Nanobody variants against a Chloroflexota MOSC domain-containing protein

The starting design was a 124-residue nanobody (VHH) that could not be placed reliably on its target, a MOSC domain-containing protein from Chloroflexota. All structures and effects described here were predicted by a structural model and have not been verified by experiment.

Target sequence, possibly one domain of the protein: MSNARVDSLHLHEQHGEPPRQVAEAAGTVGGGLIGDSHGNRPARAVLVVDRTTHDALGLTPGDLREQITVTGLSGVTTLAPGTEVRIGGLTLRVNGECEPCTHIGEMNGRADVEAFRTSLEHRRGALCTVVAVDGPVRVGDPVEVLVAA

Starting binder: AVQLQASGGGFVQPGGSLRLSCAASGFTFSDYSMGWFRQAPGKEREFVSYIYYIDDSTYYEDSVKGRFTISRDNSKNTVYLQMNSLRAEDTATYYCAAMRLSKDSGDGSEIIYWGQGTQVTVSS

Modelled complex:
Amino acid sequence: MSNARVDSLHLHEQHGEPPRQVAEAAGTVGGGLIGDSHGNRPARAVLVVDRTTHDALGLTPGDLREQITVTGLSGVTTLAPGTEVRIGGLTLRVNGECEPCTHIGEMNGRADVEAFRTSLEHRRGALCTVVAVDGPVRVGDPVEVLVAA
Amino acid sequence: AVQLQASGGGFVQPGGSLRLSCAASGFTFSDYSMGWFRQAPGKEREFVSYIYYIDDSTYYEDSVKGRFTISRDNSKNTVYLQMNSLRAEDTATYYCAAMRLSKDSGDGSEIIYWGQGTQVTVSS
């Protein structure tokens, strides 16, 4: 039985500003979360990161600019493209893994941005599009991989 | 240069049908997911339909499910939108888009190309 859950949700309303943590969000088919600036970029509209990445690197949820932080799905970043994941009332399609760059280390005040970038390889998150909406996503909602590649 | 040329719009009565086409050049068409979006005057652009490049899985906004069908022909570098049972609320400029993740850029970069719109007007 999967015990994967939504740990936290963040909306990025303006470029360069800190994300706003929310308890729930609505989704848009063909995009991402309503109120988030990434929704007009369908292939990367929702970044999903498992909490183990944050714990391993001393980060707080939202620090990797993810919209959805999950627990219990440590393999999320490397899910095959085309895999569908149910997250609360949303169904997401994984488009591929987020390849880390040094800019995320700059945003997190890391002295060695290249070491930080390397530490994120294959754990930076999965880039997704919302492909079905049956309701909102809420903190604590179940997370389930529907179609394994 | 990248080009996406949408065509097939026009005037149609409610309940009628139209078929939109979007011909692409300047990139490897089969590597891109294709989508249709629409924008009515005074409204934001909204998603209509999407076809995924790996397995041709299709997705539709709820209001068009069962009436619209997206398809693609990789041999012709063309994506289509068959629109049946048209309603006045379908009146909009329709845009095609080609989308993929960039493998050469970090932090989840997306490559997206937009076509020029084609007008669909549904009125009695």

Residues are numbered sequentially along each chain, not by an antibody scheme. Each design was compared with its parent sequence, the best one up to that point.

Design 1. G108L replaced a CDR3 glycine whose contacts were unknown. Against the target, this variant was predicted to perform worse than the parent sequence. It too lacked a reliable pose, so no contact explained the result, and Gly108 stayed.

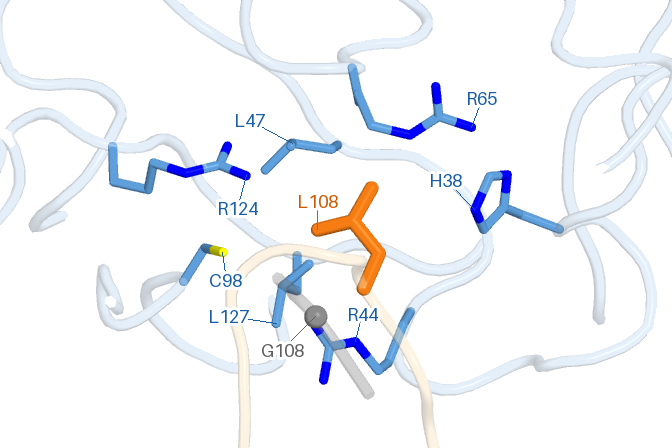
G108L, with the old binder laid onto the new pose, the old residue in gray, the new in orange, and target residues including Arg44, Cys98 and Arg124 in blue. Only one of the repeated predictions is pictured each time, with dashes for its possible hydrogen bonds; the description keeps to bonds found in a majority of the models.

Design 2. Y52F removed the hydroxyl from Tyr52 in CDR2, which also had no assignable contacts. Its predicted effect was to improve binding, and it was carried forward. The binder now took a defined pose, with Phe52 against target Gly82 and Arg93. A plain aromatic ring may have suited this strand surface because it had no hydroxyl to strip of water.

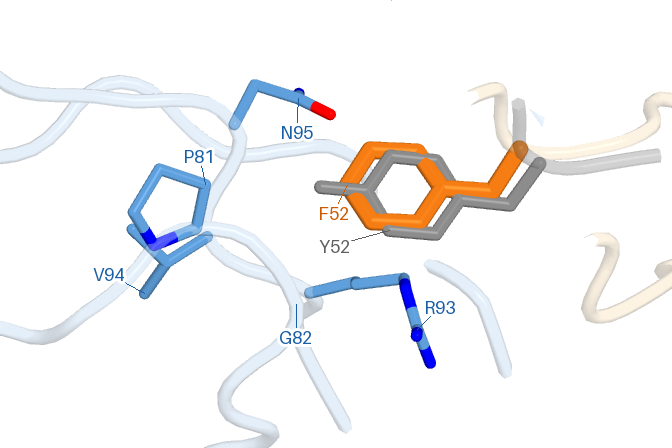
Y52F beside target Pro81, Gly82, Arg93 and Asn95.

Design 3. Y59I+S105G changed CDR2 and CDR3. Tyr59 had hydrogen-bonded to target Glu84 and Arg93 and rested on Arg93 and Val131, while binder Ser105 had no stable partner. Checked in silico, the pair looked like a large upgrade, and it became the parent sequence. Ile59 lay against target Val29 and Val131, and Gly105 remained without a lasting contact. A branched hydrocarbon meeting these valines plausibly helped, although neither mutation was tested alone.

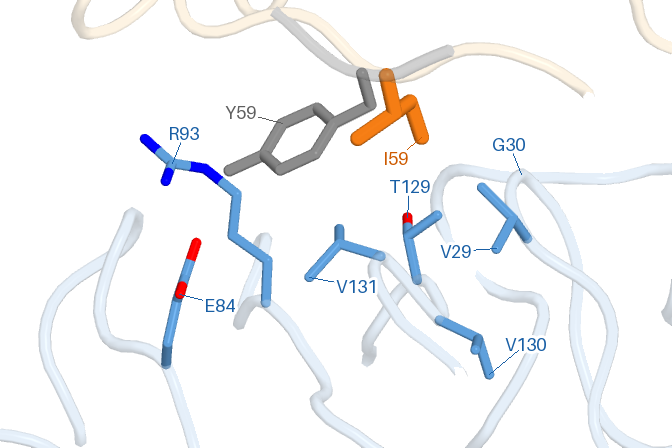
Y59I among target Val29, Glu84, Arg93 and Val131.

Design 4. D55Q neutralized CDR2 Asp55, which had formed a salt bridge with target Arg93. Bearing this substitution, the binder was predicted to bind less strongly, so Asp55 stayed. Gln55 only grazed the arginine. Binder Ile54 gained a backbone hydrogen bond to it, which apparently did not make up for the lost charge pair.

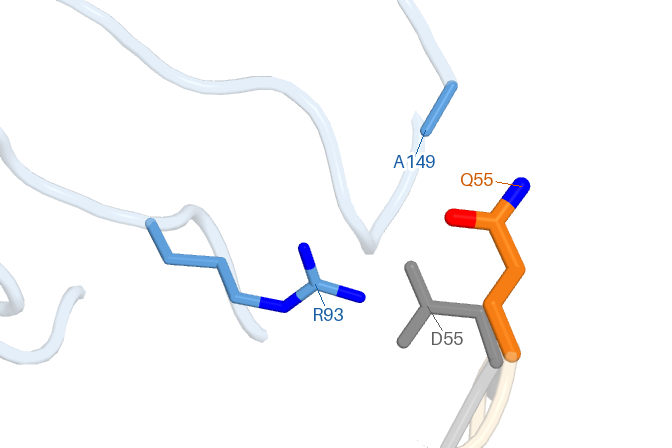
D55Q with target Arg93 and Ala149.

Design 5. D107V+E110Y replaced two CDR3 acids. Asp107 had shared a backbone-to-backbone hydrogen bond with target Glu99, touched Cys101 and formed a salt bridge with Arg124. Glu110 had lain along target Arg41 and Arg44, pairing with the charge of Arg41. Predicted affinity was diminished, and the design was dropped. Val107 had no lasting contact, whereas Tyr110 stayed against both arginines and hydrogen-bonded to Arg41. Binder Phe47 also reached target Pro42. Losing negative charge beside these arginines probably hurt, but each mutation's share was unresolved.

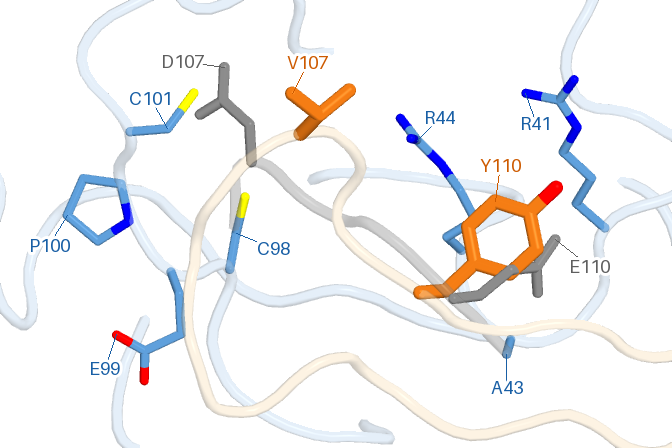
D107V+E110Y near target Arg41, Arg44, Glu99 and Cys101.

Design 6. I59M lengthened the CDR2 side chain that sat on target Val29 and Val131. Carrying it, the binder was predicted to bind far worse, and Ile59 was kept. Met59 retained both valines and added target Gly30 and Thr129. Meanwhile, binder Phe52 moved from target Val131 to Gly82, and binder Asp55 lost its salt bridge. Despite its reach, flexible methionine may have fitted less well than compact isoleucine.

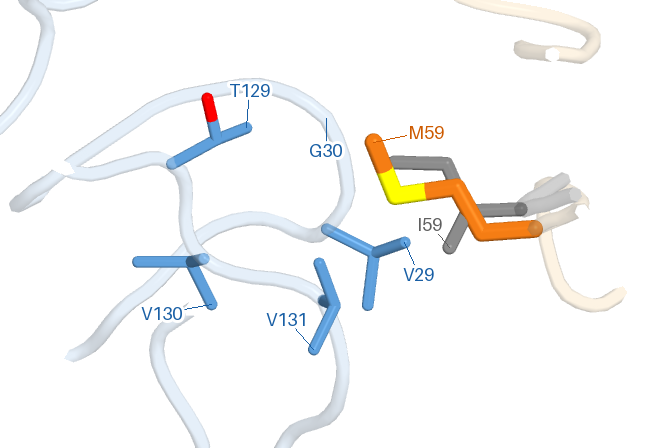
I59M with target Val29, Gly30, Thr129 and Val131.

Design 7. Y50M+L101F changed CDR2 Tyr50, which had touched target Pro42, and CDR3 Leu101, which had nestled among target Ala43, Asn95, Gly96 and Leu127. In the model, the variant performed worse than the parent sequence and was set aside. Met50 only brushed the proline, and Phe101 lost the alanine. The backbone hydrogen bonds of binder Asp107 and Gly108 disappeared, although Ser109 gained a bond to the backbone of target Glu99. The larger ring may have displaced CDR3, but its effect was not isolated.

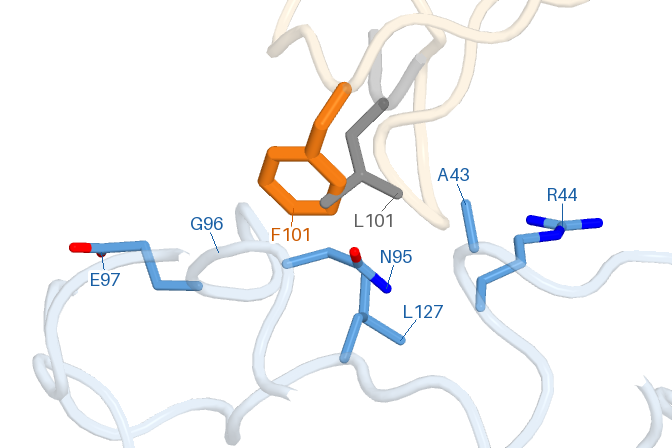
L101F among target Ala43, Asn95, Gly96 and Leu127.

Design 8. F52Q put an amide in place of the CDR2 ring that by then covered target Arg93, Thr129 and Val131. Its computed effect was to reduce binding sharply, so Phe52 stayed. Gln52 touched and hydrogen-bonded to the arginine but reached neither the threonine nor the valine. That bond seemed a poor exchange for broad nonpolar coverage of the strands.

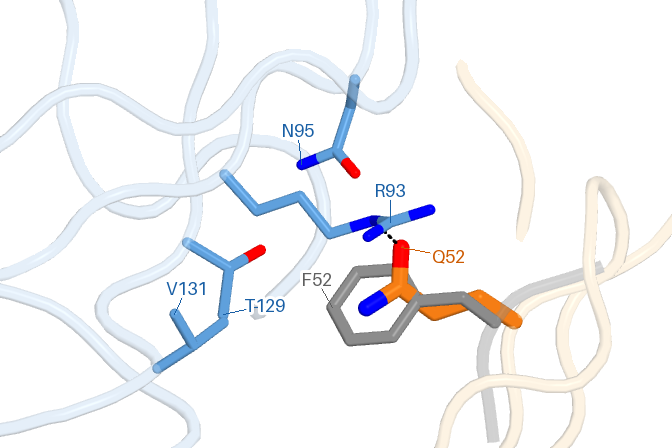
F52Q facing target Arg93, Thr129 and Val131.

Design 9. Y50L put a smaller, aliphatic side chain where CDR2 Tyr50 had leaned on target Pro42. In silico it looked like an upgrade, and it joined the parent sequence. Leu50 made no persistent contact with the target, so contacts did not explain the gain. Relief of crowding was one possibility.

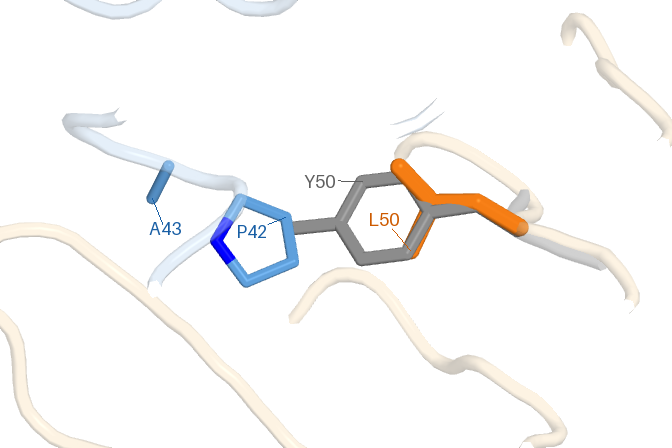
Y50L near target Pro42 and Ala43.

Design 10. F52R+D107S replaced the CDR2 ring lying on target Arg93, Thr129 and Val131, along with the CDR3 acid engaging target Glu99, Cys101 and Arg124. Bearing both, the binder was expected to bind far less strongly, and neither was kept. It no longer had a dependable pose. Placing a positive charge beside one target arginine and withdrawing a negative charge from another could both have contributed.

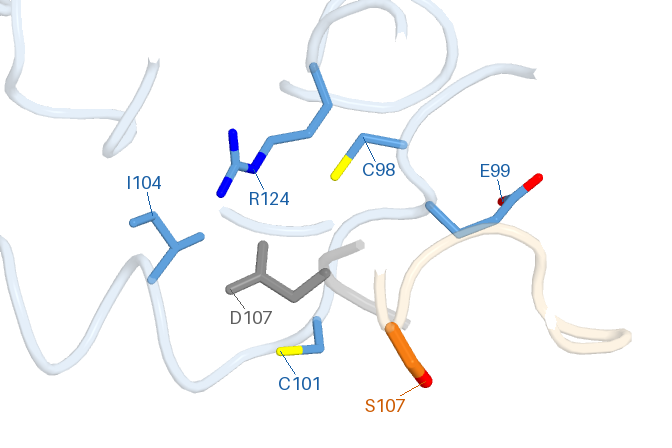
D107S laid onto the earlier design's pose, near target Glu99, Cys101 and Arg124.

Design 11. G106S+G108A gave side chains to two CDR3 glycines. Gly106 had skimmed target Glu99, and the Gly108 backbone had hydrogen-bonded to target Arg44. Modelled affinity was diminished, leaving the parent sequence unchanged. Ser106 found no stable partner, Ala108 scarcely met the arginine, and binder Asp107 lost its backbone bond to target Glu99. The loop may have needed a shape that glycine adopts more easily, at either position or both.

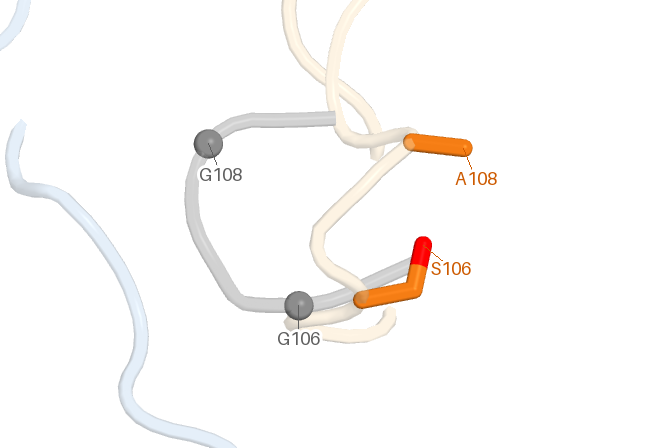
G106S+G108A, with the old binder laid onto the new pose and no target residue close enough to draw.

Design 12. I54Y+G108W put aromatics at CDR2 Ile54, which had rested on target Pro81, and CDR3 Gly108, the backbone partner of target Arg44. Carrying these, the binder was predicted to bind worse, and both were dropped. Tyr54 kept the proline, added target Gly82 and Arg93, and hydrogen-bonded to Asn95. Trp108 merely brushed target Arg41, while binder Asp107 lost its bond to target Glu99 and its contact with Cys101. Disruption of CDR3 may have outweighed the wider CDR2 contact.

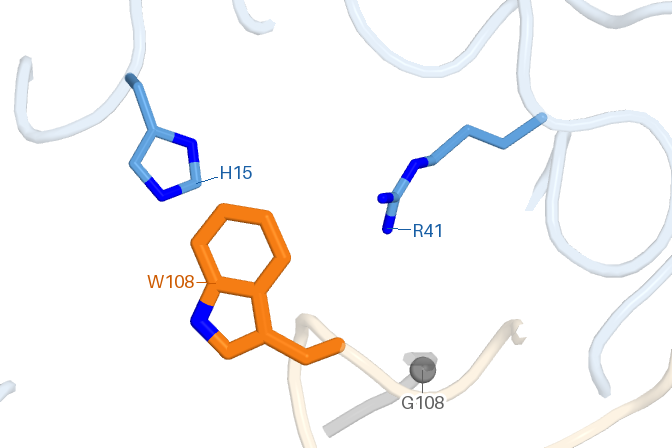
G108W near target His15 and Arg41, with the old binder laid onto the new pose.

Design 13. E110R reversed the charge of CDR3 Glu110, which in this parent sequence lay against target Arg41, Ala43 and Arg44 and hydrogen-bonded to the Ala43 backbone. The variant was computed to perform far worse and was not kept. It could not be placed with confidence, probably because the new arginine was repelled by those on the target.

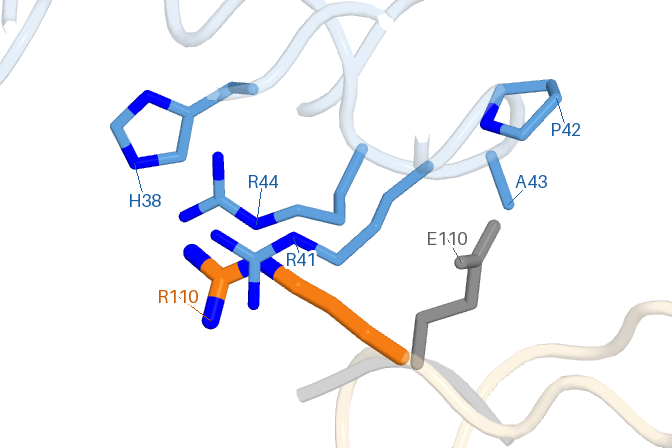
E110R laid onto the earlier design's pose, beside target Arg41, Ala43 and Arg44.

Design 14. G108S+E110R combined that charge reversal, next to target Arg41, Ala43 and Arg44, with serine at the CDR3 glycine bonded to Arg44. The predicted effect was to reduce binding greatly, and the parent sequence stood. Again no reliable pose emerged. E110R alone had done the same, so serine offered no evident rescue and its own cost was unclear.

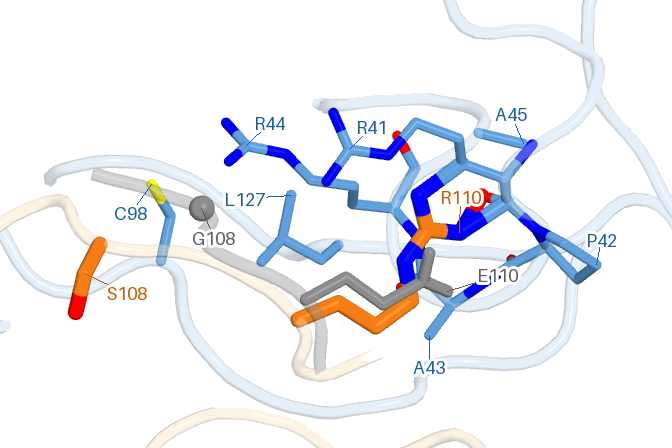
G108S+E110R with target Arg41, Ala43, Arg44 and Cys98.

Design 15. L101E+G108Y altered the CDR3 leucine seated among target Ala43, Asn95, Gly96 and Leu127, and the glycine bonded to target Arg44. Checked in silico, it looked like a large downgrade and was discarded. The pose shifted, with Glu101 keeping only target Asn95 and Leu127 and Tyr108 holding no lasting contact. Binder Asp107 exchanged its former partners for a backbone hydrogen bond to target His38 and a salt bridge with Arg65, while binder Lys103 met target Glu99. Charge in a largely nonpolar site and bulk at the glycine were both plausible causes.

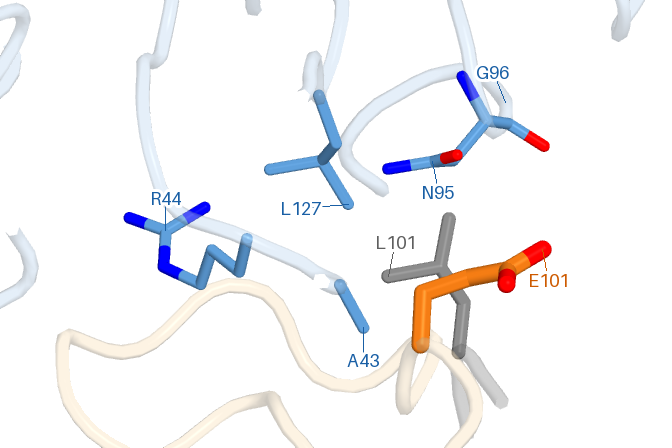
L101E among target Ala43, Asn95, Gly96 and Leu127.

Design 16. I59M was made again, now alongside Leu50, at the CDR2 isoleucine touching target Val29 and Val131. Predicted affinity was greatly diminished, and Ile59 remained. Met59 again spread over target Val29, Gly30, Thr129 and Val131, this time with no losses elsewhere. The contacts therefore did not explain the penalty, although its recurrence suggested a preference for isoleucine's shape.

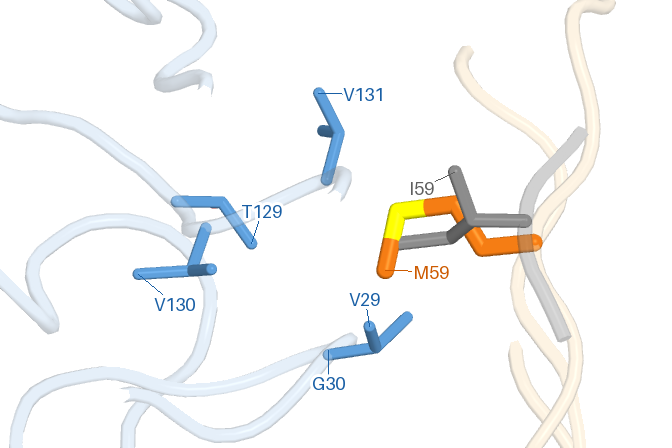
I59M beside target Val29, Gly30, Thr129 and Val131.

Design 17. G106A+E110D added a methyl to CDR3 Gly106, which had grazed target Glu99, and shortened the acid lying against target Arg41, Ala43 and Arg44. Carrying both, the binder was predicted to bind much like the parent sequence, which was retained. Ala106 touched target Cys101, and Asp110 formed salt bridges with both arginines. The contacts with target Ala43 and the backbone bond from binder Gly108 were lost, so gains and losses may have balanced.

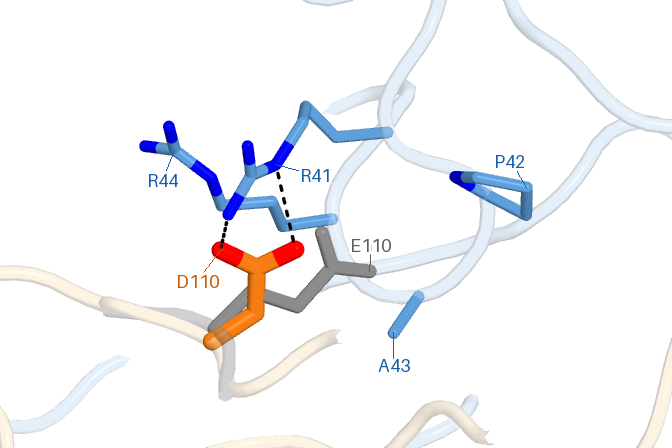
E110D with target Arg41, Pro42, Ala43 and Arg44.

The best overall was design 9, which carried Y50L+Y52F+Y59I+S105G. It had a confidently modelled interface and was predicted to bind far better than the start.

Final sequence: AVQLQASGGGFVQPGGSLRLSCAASGFTFSDYSMGWFRQAPGKEREFVSLIFYIDDSTIYEDSVKGRFTISRDNSKNTVYLQMNSLRAEDTATYYCAAMRLSKDGGDGSEIIYWGQGTQVTVSS

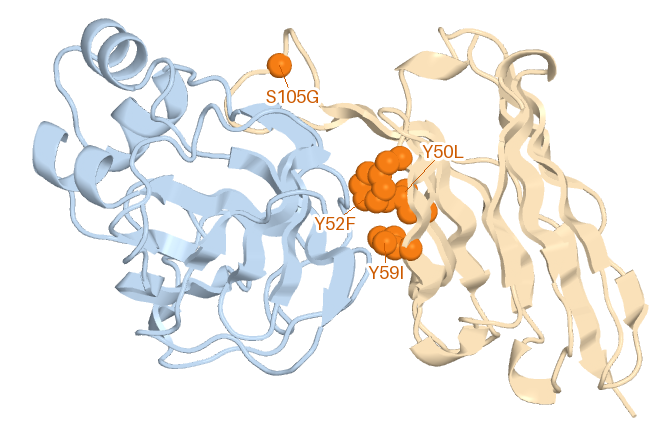
The whole final complex, with the target in pale blue, the binder in pale orange and side chains that differ from the start as orange spheres.

In CDR2, the predictions favored well-fitted nonpolar side chains: Phe52 over target Arg93, Thr129 and Val131, and Ile59 on target Val29 and Val131. Binder Asp55 supplied the preferred negative charge for target Arg93, which also hydrogen-bonded to binder Ser57. Leucine was favored over tyrosine at binder position 50 without a steady contact. Around these, binder Ile54 met target Pro81, framework Phe47 met target Val29 and Gly30, and framework Phe37 and CDR3 Met99 met target Pro42.

In CDR3, the predictions favored Leu101 in the patch around target Leu127, Asp107 facing target Glu99 and Arg124, glycine at 108, and an acid at 110 beside target Arg41 and Arg44. Aspartate served as that acid when paired with G106A. The predictions disfavored positive charge near the target's arginines, polar residues at 52 and methionine at 59. Every design that replaced Leu101, Asp107 or Gly108 was also predicted to bind worse, though nearly all of these carried a second mutation.